Researcher: The target is a CopG family transcriptional regulator, possibly just one domain, and the binder is a 77-residue minibinder.

Target: MTKAAKKQRLSVYLDPPVMKALSEYAARRDQSRSLVAEASIASFLSPDAAERQEAATTKRLDQLDRRMTRLERDLGIAVETLAVFVRFWLTTNPPLPEPAQAAARARAGERYDAFVAALGRRLVKGPKLRQEISEDVAELPTDD

Starting binder, our first template: SSSSSGGSSEEAAEAYMMALSMMLFALSFLEELKPRLIRAKYLLSQGRISIEEGERREREIAEKVRALAEALMAAAQ

Folding the sequences together gives this model.
Amino acid sequence: MTKAAKKQRLSVYLDPPVMKALSEYAARRDQSRSLVAEASIASFLSPDAAERQEAATTKRLDQLDRRMTRLERDLGIAVETLAVFVRFWLTTNPPLPEPAQAAARARAGERYDAFVAALGRRLVKGPKLRQEISEDVAELPTDD
Amino acid sequence: SSSSSGGSSEEAAEAYMMALSMMLFALSFLEELKPRLIRAKYLLSQGRISIEEGERREREIAEKVRALAEALMAAAQ
């Protein structure tokens, strides 16, 4: 009863890989290439698809902003807490005798180097943590 | 000769220098991350980096903070 009243003709040239993909898709679904092409165009131009994509993007951006703000707060607390502790510790500990200081610096240096090495190993182990500790993050370019 | 009678003084001095060196390193490490995060937030708000790039930068910084905490805890053994 509801015949397609009259379809209007569109003639286009497609790159061979695009034409091949269209033809294969239509064949798999037992549909005409015209039907598949029309559905593809209608989907690309659909305002509902654009609105759904915009809503998803807005939500994702809000979530990222919340994570960044939380991390920024946590970094600030960590830095301030550690700085206060270091100041307290430096003011409450007596000076070391000179001979003990020299030997202590040498031994502390070895343990310090081991700590830095352990940190570097932890940063490399994850697939997403393959960047080296010493590799500067160049995500802060000076955009000119 | 067995002049180890000053052993506790040497151990205290070593612990002092080690703790100080680690704490100063941790401060410097964290201080370097904070402006990178603030910059990433700014660039994201200006549309100058994609959401994907913003997510990558946030994860990287968060993972570096976690790695530091784990290394500090291991060194405290």

What is the site like?

Modeller: It is mostly helical. The binder's two helices cover a hydrophobic stretch including target Leu75, Trp89, Phe115 and Leu119, bordered by charged residues. All structures and binding outcomes here are computed predictions, not measurements.

Researcher: What does mutating the binder with Ser21Met + Ala71Thr do?

Modeller: The mutant ranks higher and becomes the template. Met21, in helix 1, lies against target Tyr112, as serine did. Thr71, in helix 2, keeps alanine's contacts with target Phe115 and Leu119, reaches Ala118 and hydrogen-bonds to Arg122. Having both a methyl and a hydroxyl may suit that border, though either mutation could explain the gain.

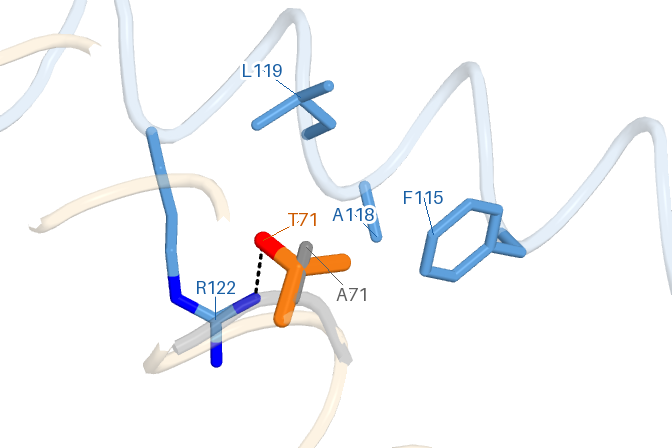
Ala71Thr beside target Phe115, Ala118, Leu119 and Arg122, with the old side chain gray, the new orange and the target blue. Here and below, any dashes link polar atoms that lie close in one sampled model; the text follows the consensus of the predictions, so the two can differ.

Researcher: And Leu27Tyr + Glu55Ala?

Modeller: It ranks about level, so the template stays. Tyr27 meets target Val79, Leu82 and Ala83, just as leucine does. Ala55 keeps target Leu64 but loses the salt bridge to Arg60, which therefore looks dispensable unless tyrosine compensates.

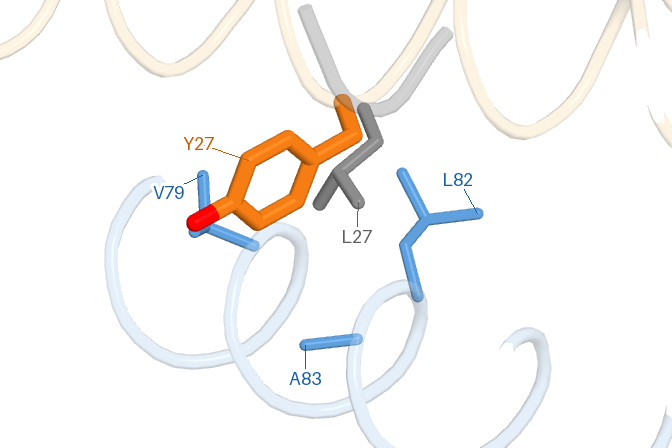
Leu27Tyr with target Val79, Leu82 and Ala83.

Researcher: What about Ala19Thr + Leu37Val + Lys64Ala + Val65Arg?

Modeller: This ranks higher, and all four carry into the new template. Thr19 sits more firmly against target Trp89, and Val37 retains target Met68, Leu71 and Glu72. In helix 2, Ala64 largely releases target Leu123, while Arg65 keeps target Leu75. Binder Lys34 now reaches target Leu75 and Gly76, though some contacts disappear elsewhere. Repacking may explain the gain, but no mutation is isolated.

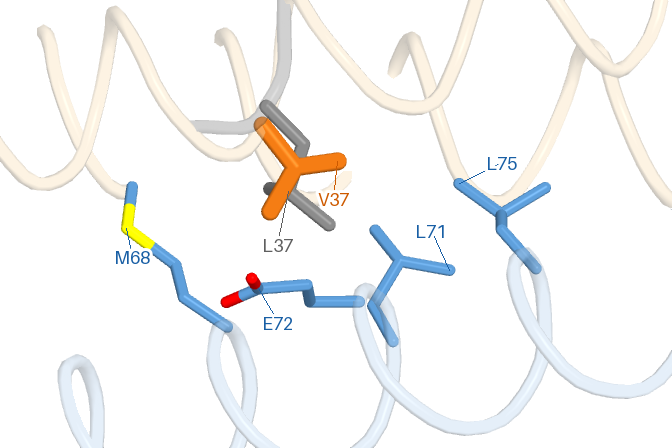
Leu37Val with target Met68, Leu71, Glu72 and Leu75, the old binder overlaid on the new pose.

Researcher: How does Met17Asp + Arg36Met + Ile51Gly + Glu58Met fare?

Modeller: It ranks lower. Met17 nestles among target Gln101, Ala104, Arg105 and Ala108, a patch the short aspartate only grazes. Gly51 gives up isoleucine's packing against target Arg60 and Leu61, and Met58 loses the salt bridge to target Arg67. Those losses probably outweigh Met36's added contact with target Leu129.

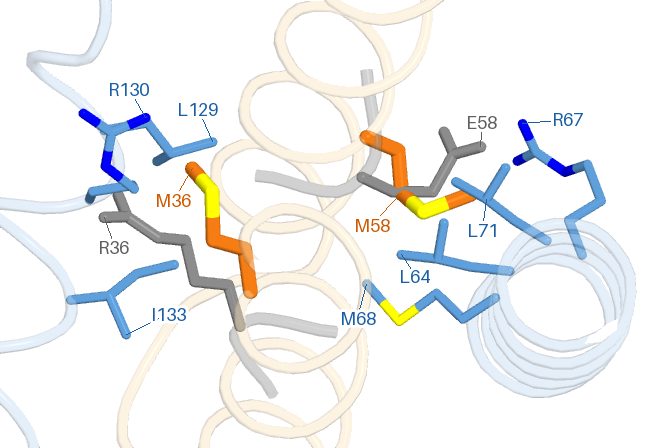
Glu58Met and Arg36Met with target Leu64, Arg67, Met68, Leu71, Leu129, Arg130 and Ile133.

Researcher: And Leu43Ala + Glu58Ser + Ala67Glu + Leu68Ile?

Modeller: The mutant ranks far lower, and its pose shifts. Ser58 trades target Leu64, Arg67 and Met68 for Leu61. Glu67 leaves target Arg122 and Leu123, and Ile68 leaves target Leu119. Position 43 has no lasting target contact either way, so helix 2 losing its footing seems the likelier cause.

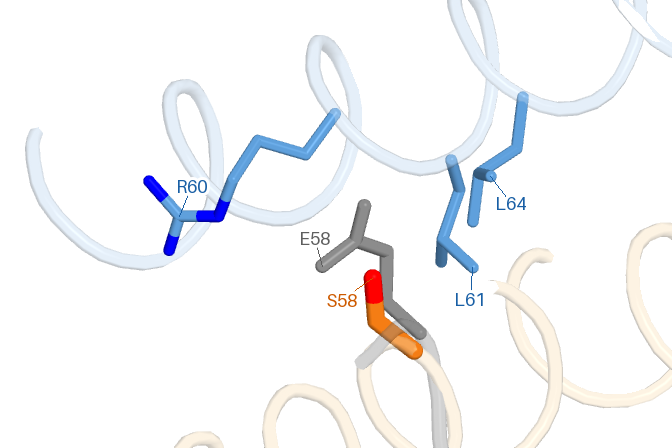
Glu58Ser with target Arg60, Leu61 and Leu64, the old binder overlaid on the new pose.

Researcher: What comes of Lys34Arg + Arg57Met?

Modeller: The ranking hardly moves, and the template stays. Arg34, long and positive like lysine, still rests on target Leu75 and Gly76. Met57 drops the salt bridges to target Glu135 and Asp136, suggesting they contribute little.

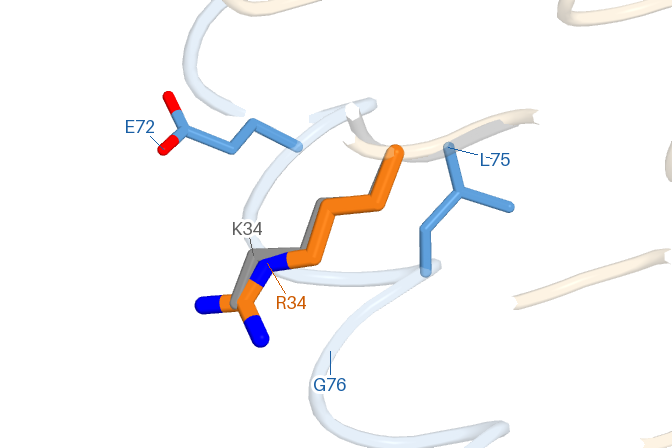
Lys34Arg with target Glu72, Leu75 and Gly76.

Researcher: And Leu44Val + Arg56Glu?

Modeller: That ranks far lower, with no reliable placement of the binder. In the template, Leu44 lies against target Leu61 and Leu64, while Arg56 only brushes target Gln131. Valine may be too short for that hydrophobic patch, but the charge reversal could also be responsible.

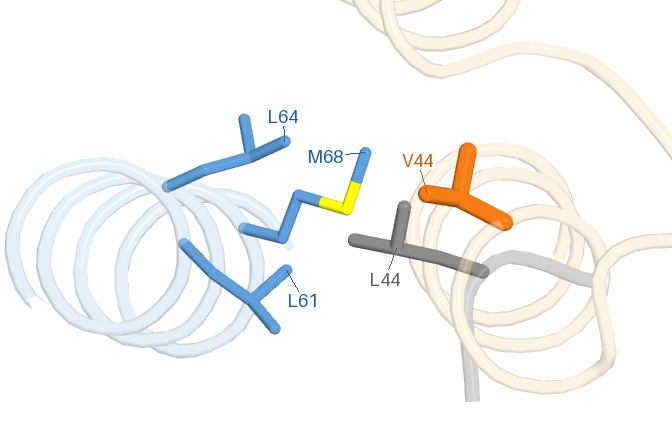
Leu44Val with target Leu61, Leu64 and Met68, the mutant overlaid on the template's pose.

Researcher: How about Leu20Asp + Arg48Asn + Glu55Asp + Thr71Val?

Modeller: It ranks below the template. Asp20 replaces hydrophobic packing against target Trp89 with a hydrogen bond, perhaps a poor return for desolvating a charge. Asn48, in the loop, loses target Glu139, and Asp55 switches its salt bridge from target Arg60 to Arg67. Val71 keeps threonine's neighbours but cannot hydrogen-bond to target Arg122.

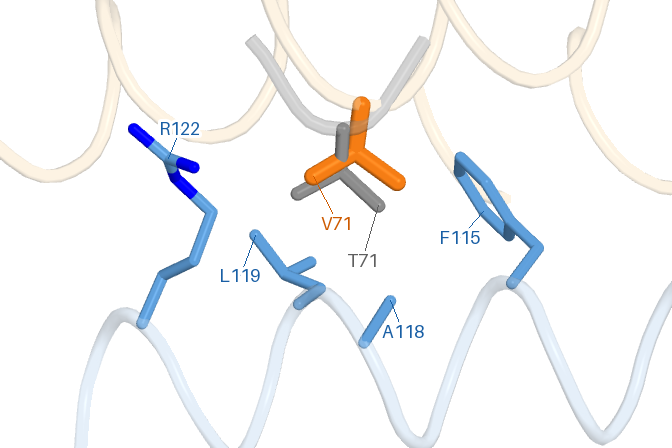
Thr71Val with target Phe115, Ala118, Leu119 and Arg122.

Researcher: Where does Met17Glu + Phe29Ala + Glu58Ile + Thr71Ala land?

Modeller: It ranks lower. Glu17 gains a salt bridge to target Arg105 but loses Gln101 and Ala108. Ala29 abandons target Leu119 and Leu123, which the phenyl ring covers. Ile58 forfeits the salt bridge to target Arg67, and Ala71 the hydrogen bond to target Arg122. One new charge pair apparently cannot repay all that.

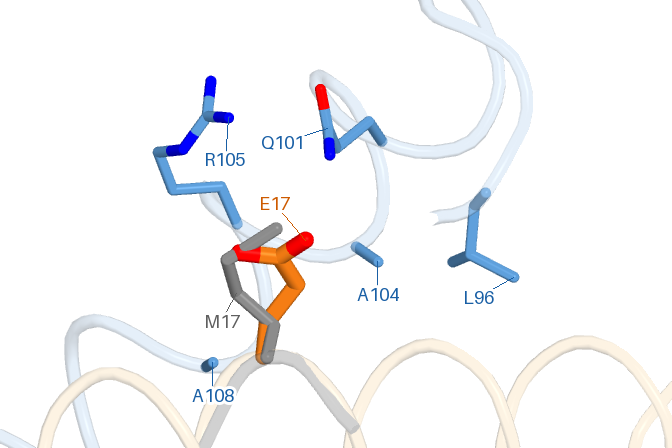
Met17Glu with target Leu96, Gln101, Ala104, Arg105 and Ala108.

Researcher: And Leu27Ala + Leu30Phe + Lys34Ala + Thr71Val?

Modeller: This mutant also ranks lower. Phe30 extends from target Ala78 to Leu75 and Leu82, but Ala27 loses target Val79 and Ala83, and Ala34 scarcely reaches target Leu75. Val71 again lacks the hydrogen bond. The larger ring seems unable to offset these losses.

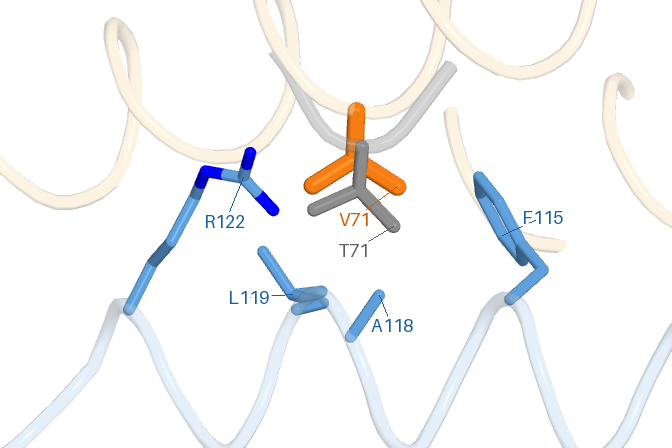
Thr71Val beside target Phe115, Ala118, Leu119 and Arg122.

Researcher: What about Phe29Leu + Leu43Phe + Glu52Gln + Glu58Ala?

Modeller: The template ranks higher than this mutant. Leu29 only skims target Leu119 and misses Leu123. Ala58 keeps target Met68 but loses Leu64 and the Arg67 salt bridge. Position 43 stays off the target and 52 stays marginal, pointing toward the smaller side chains at 29 and 58.

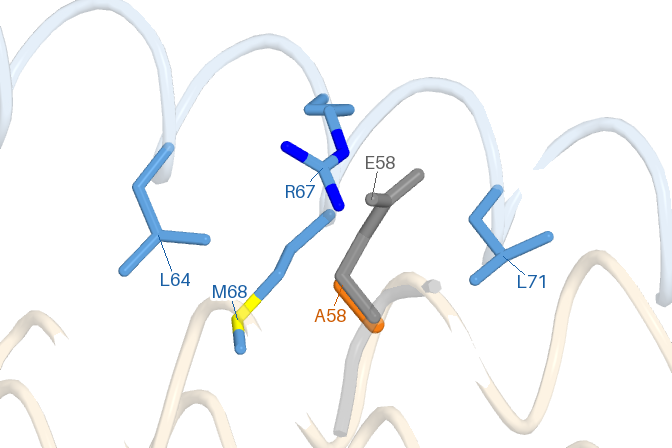
Glu58Ala with target Leu64, Arg67, Met68 and Leu71.

Researcher: How does Glu14Gln + Leu33Trp + Arg39Tyr + Arg57Asn do?

Modeller: It ranks much lower, and no dependable pose emerges. Glutamine cannot reproduce Glu14's salt bridges to target Arg107 and Arg111, and tryptophan may crowd target Leu75, where Leu33 fits. Arg39 only grazes target Glu139, and Arg57's salt bridges seemed expendable earlier, so I suspect positions 14 and 33.

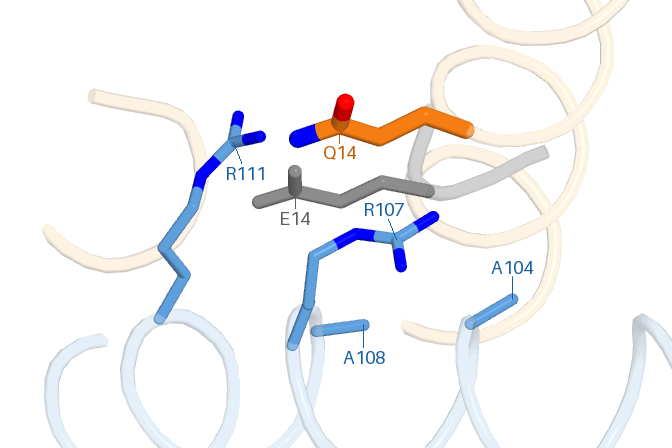
Glu14Gln with target Ala104, Arg107, Ala108 and Arg111, the mutant overlaid on the template's pose.

Researcher: And Tyr42Arg + Glu55Gln?

Modeller: It ranks far lower and adopts a different pose. Position 42 has no persistent target contact before or after. Gln55 meets target Thr57 instead of Arg60 and Leu64. Ala55 lost the same salt bridge without a drop, so the contacts don't explain this result.

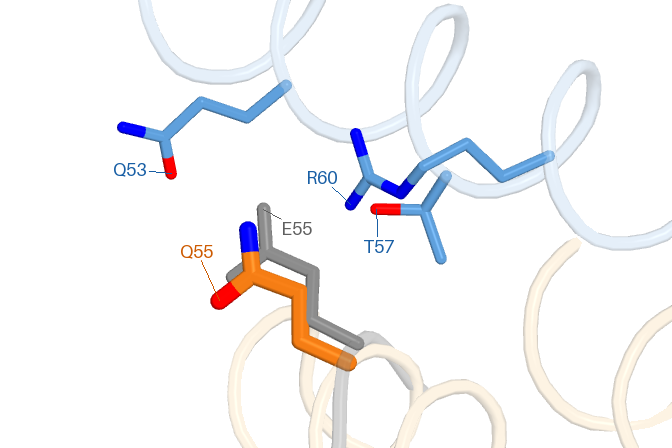
Glu55Gln with target Gln53, Thr57 and Arg60, the old binder overlaid on the new pose.

Researcher: What happens with Glu10Leu + Leu33Asn?

Modeller: The mutant ranks far below the template, its placement uncertain. Glu10 has only a glancing contact with target Arg107, whereas Leu33 rests on target Leu75. Polar asparagine probably suits that spot poorly. With the tryptophan mutant, this suggests both size and hydrophobicity matter there.

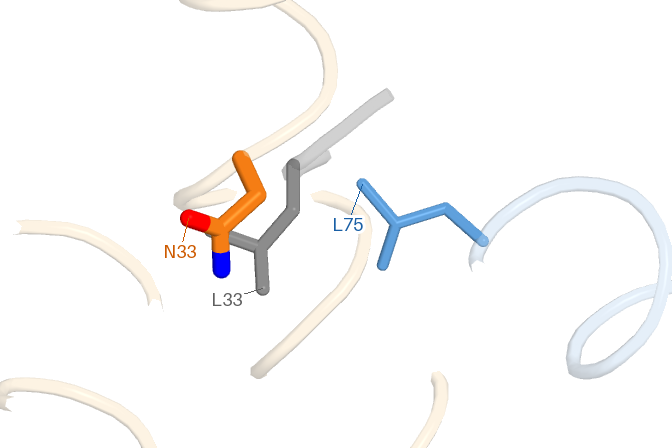
Leu33Asn with target Leu75, the mutant overlaid on the template's pose.

Researcher: And Tyr42Glu + Arg56Trp?

Modeller: It ranks about the same, leaving the template in place. Position 42 remains off the target, and Trp56 loses only a faint contact with target Gln131. Arginine thus seems unnecessary at 56, though glutamate there might still be harmful.

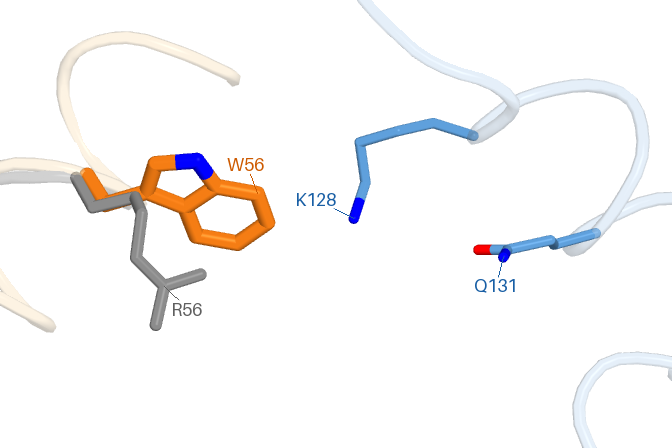
Arg56Trp with target Lys128 and Gln131.

Researcher: What about Tyr42Arg + Glu60Asp + Glu70Met + Ala75Tyr?

Modeller: The ranking is essentially unchanged, so the template stands. Tyr75 expands from grazing target Phe115 to covering Arg111, Ala114, Phe115 and Ala118, hydrogen-bonding to Ala114's backbone. However, Met70 trades its salt bridge with target Arg122 for packing, and Asp60 loses target Lys128 while staying near the like-charged Glu132. Gains and losses may cancel. Arg42, just brushing target Leu140, is tolerated here.

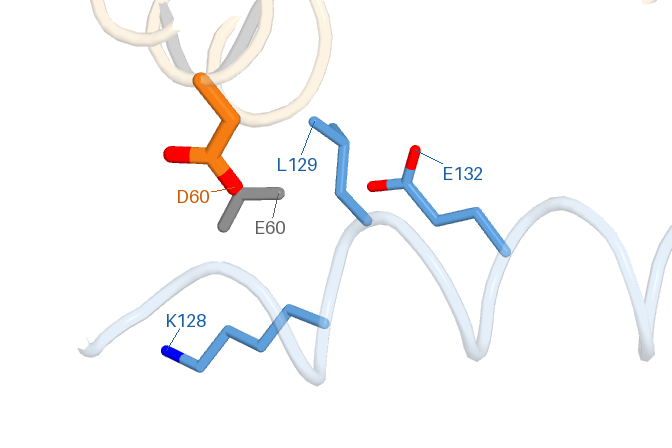
Glu60Asp with target Lys128, Leu129 and Glu132.

Researcher: Which design is best overall?

Modeller: The one carrying Ala19Thr + Ser21Met + Leu37Val + Lys64Ala + Val65Arg + Ala71Thr. It ranks far higher than the start, with a confidently predicted interface.

Final binder: SSSSSGGSSEEAAEAYMMTLMMMLFALSFLEELKPRVIRAKYLLSQGRISIEEGERREREIAEARRALAETLMAAAQ

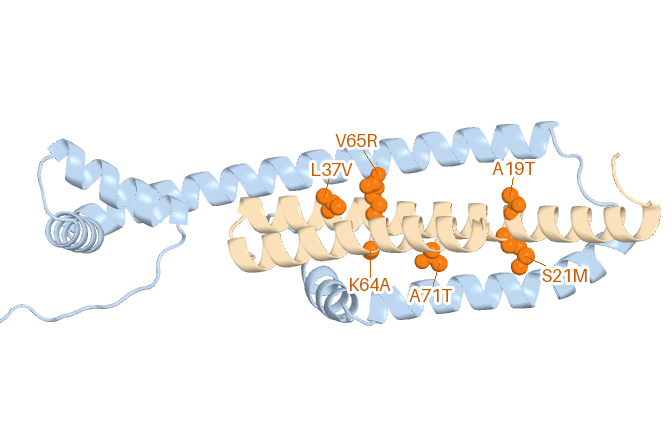
The final complex, target pale blue and binder pale orange, with side chains that differ from the start as orange spheres.

Researcher: What does this target want from a binder?

Modeller: The predictions favor sizeable hydrophobic side chains along helix 1: Met17 by target Ala104 and Ala108, Leu20 on target Trp89, Met21 on target Tyr112, Phe29 on target Leu119 and Leu123, Leu33 on target Leu75, and Leu44 on target Leu61 and Leu64. They also favor polar partners for particular target arginines: Glu14 for Arg107 and Arg111, Glu58 for Arg67, and Thr71 for Arg122. Binder positions 56 and 57 look more forgiving.

Since mutations always come in groups, each preference is an inference. The predictions argue against acids at binder positions 17 and 20, shrinking 27, 29 or 44, a bulky or polar residue at 33, and replacing Glu58 or Thr71.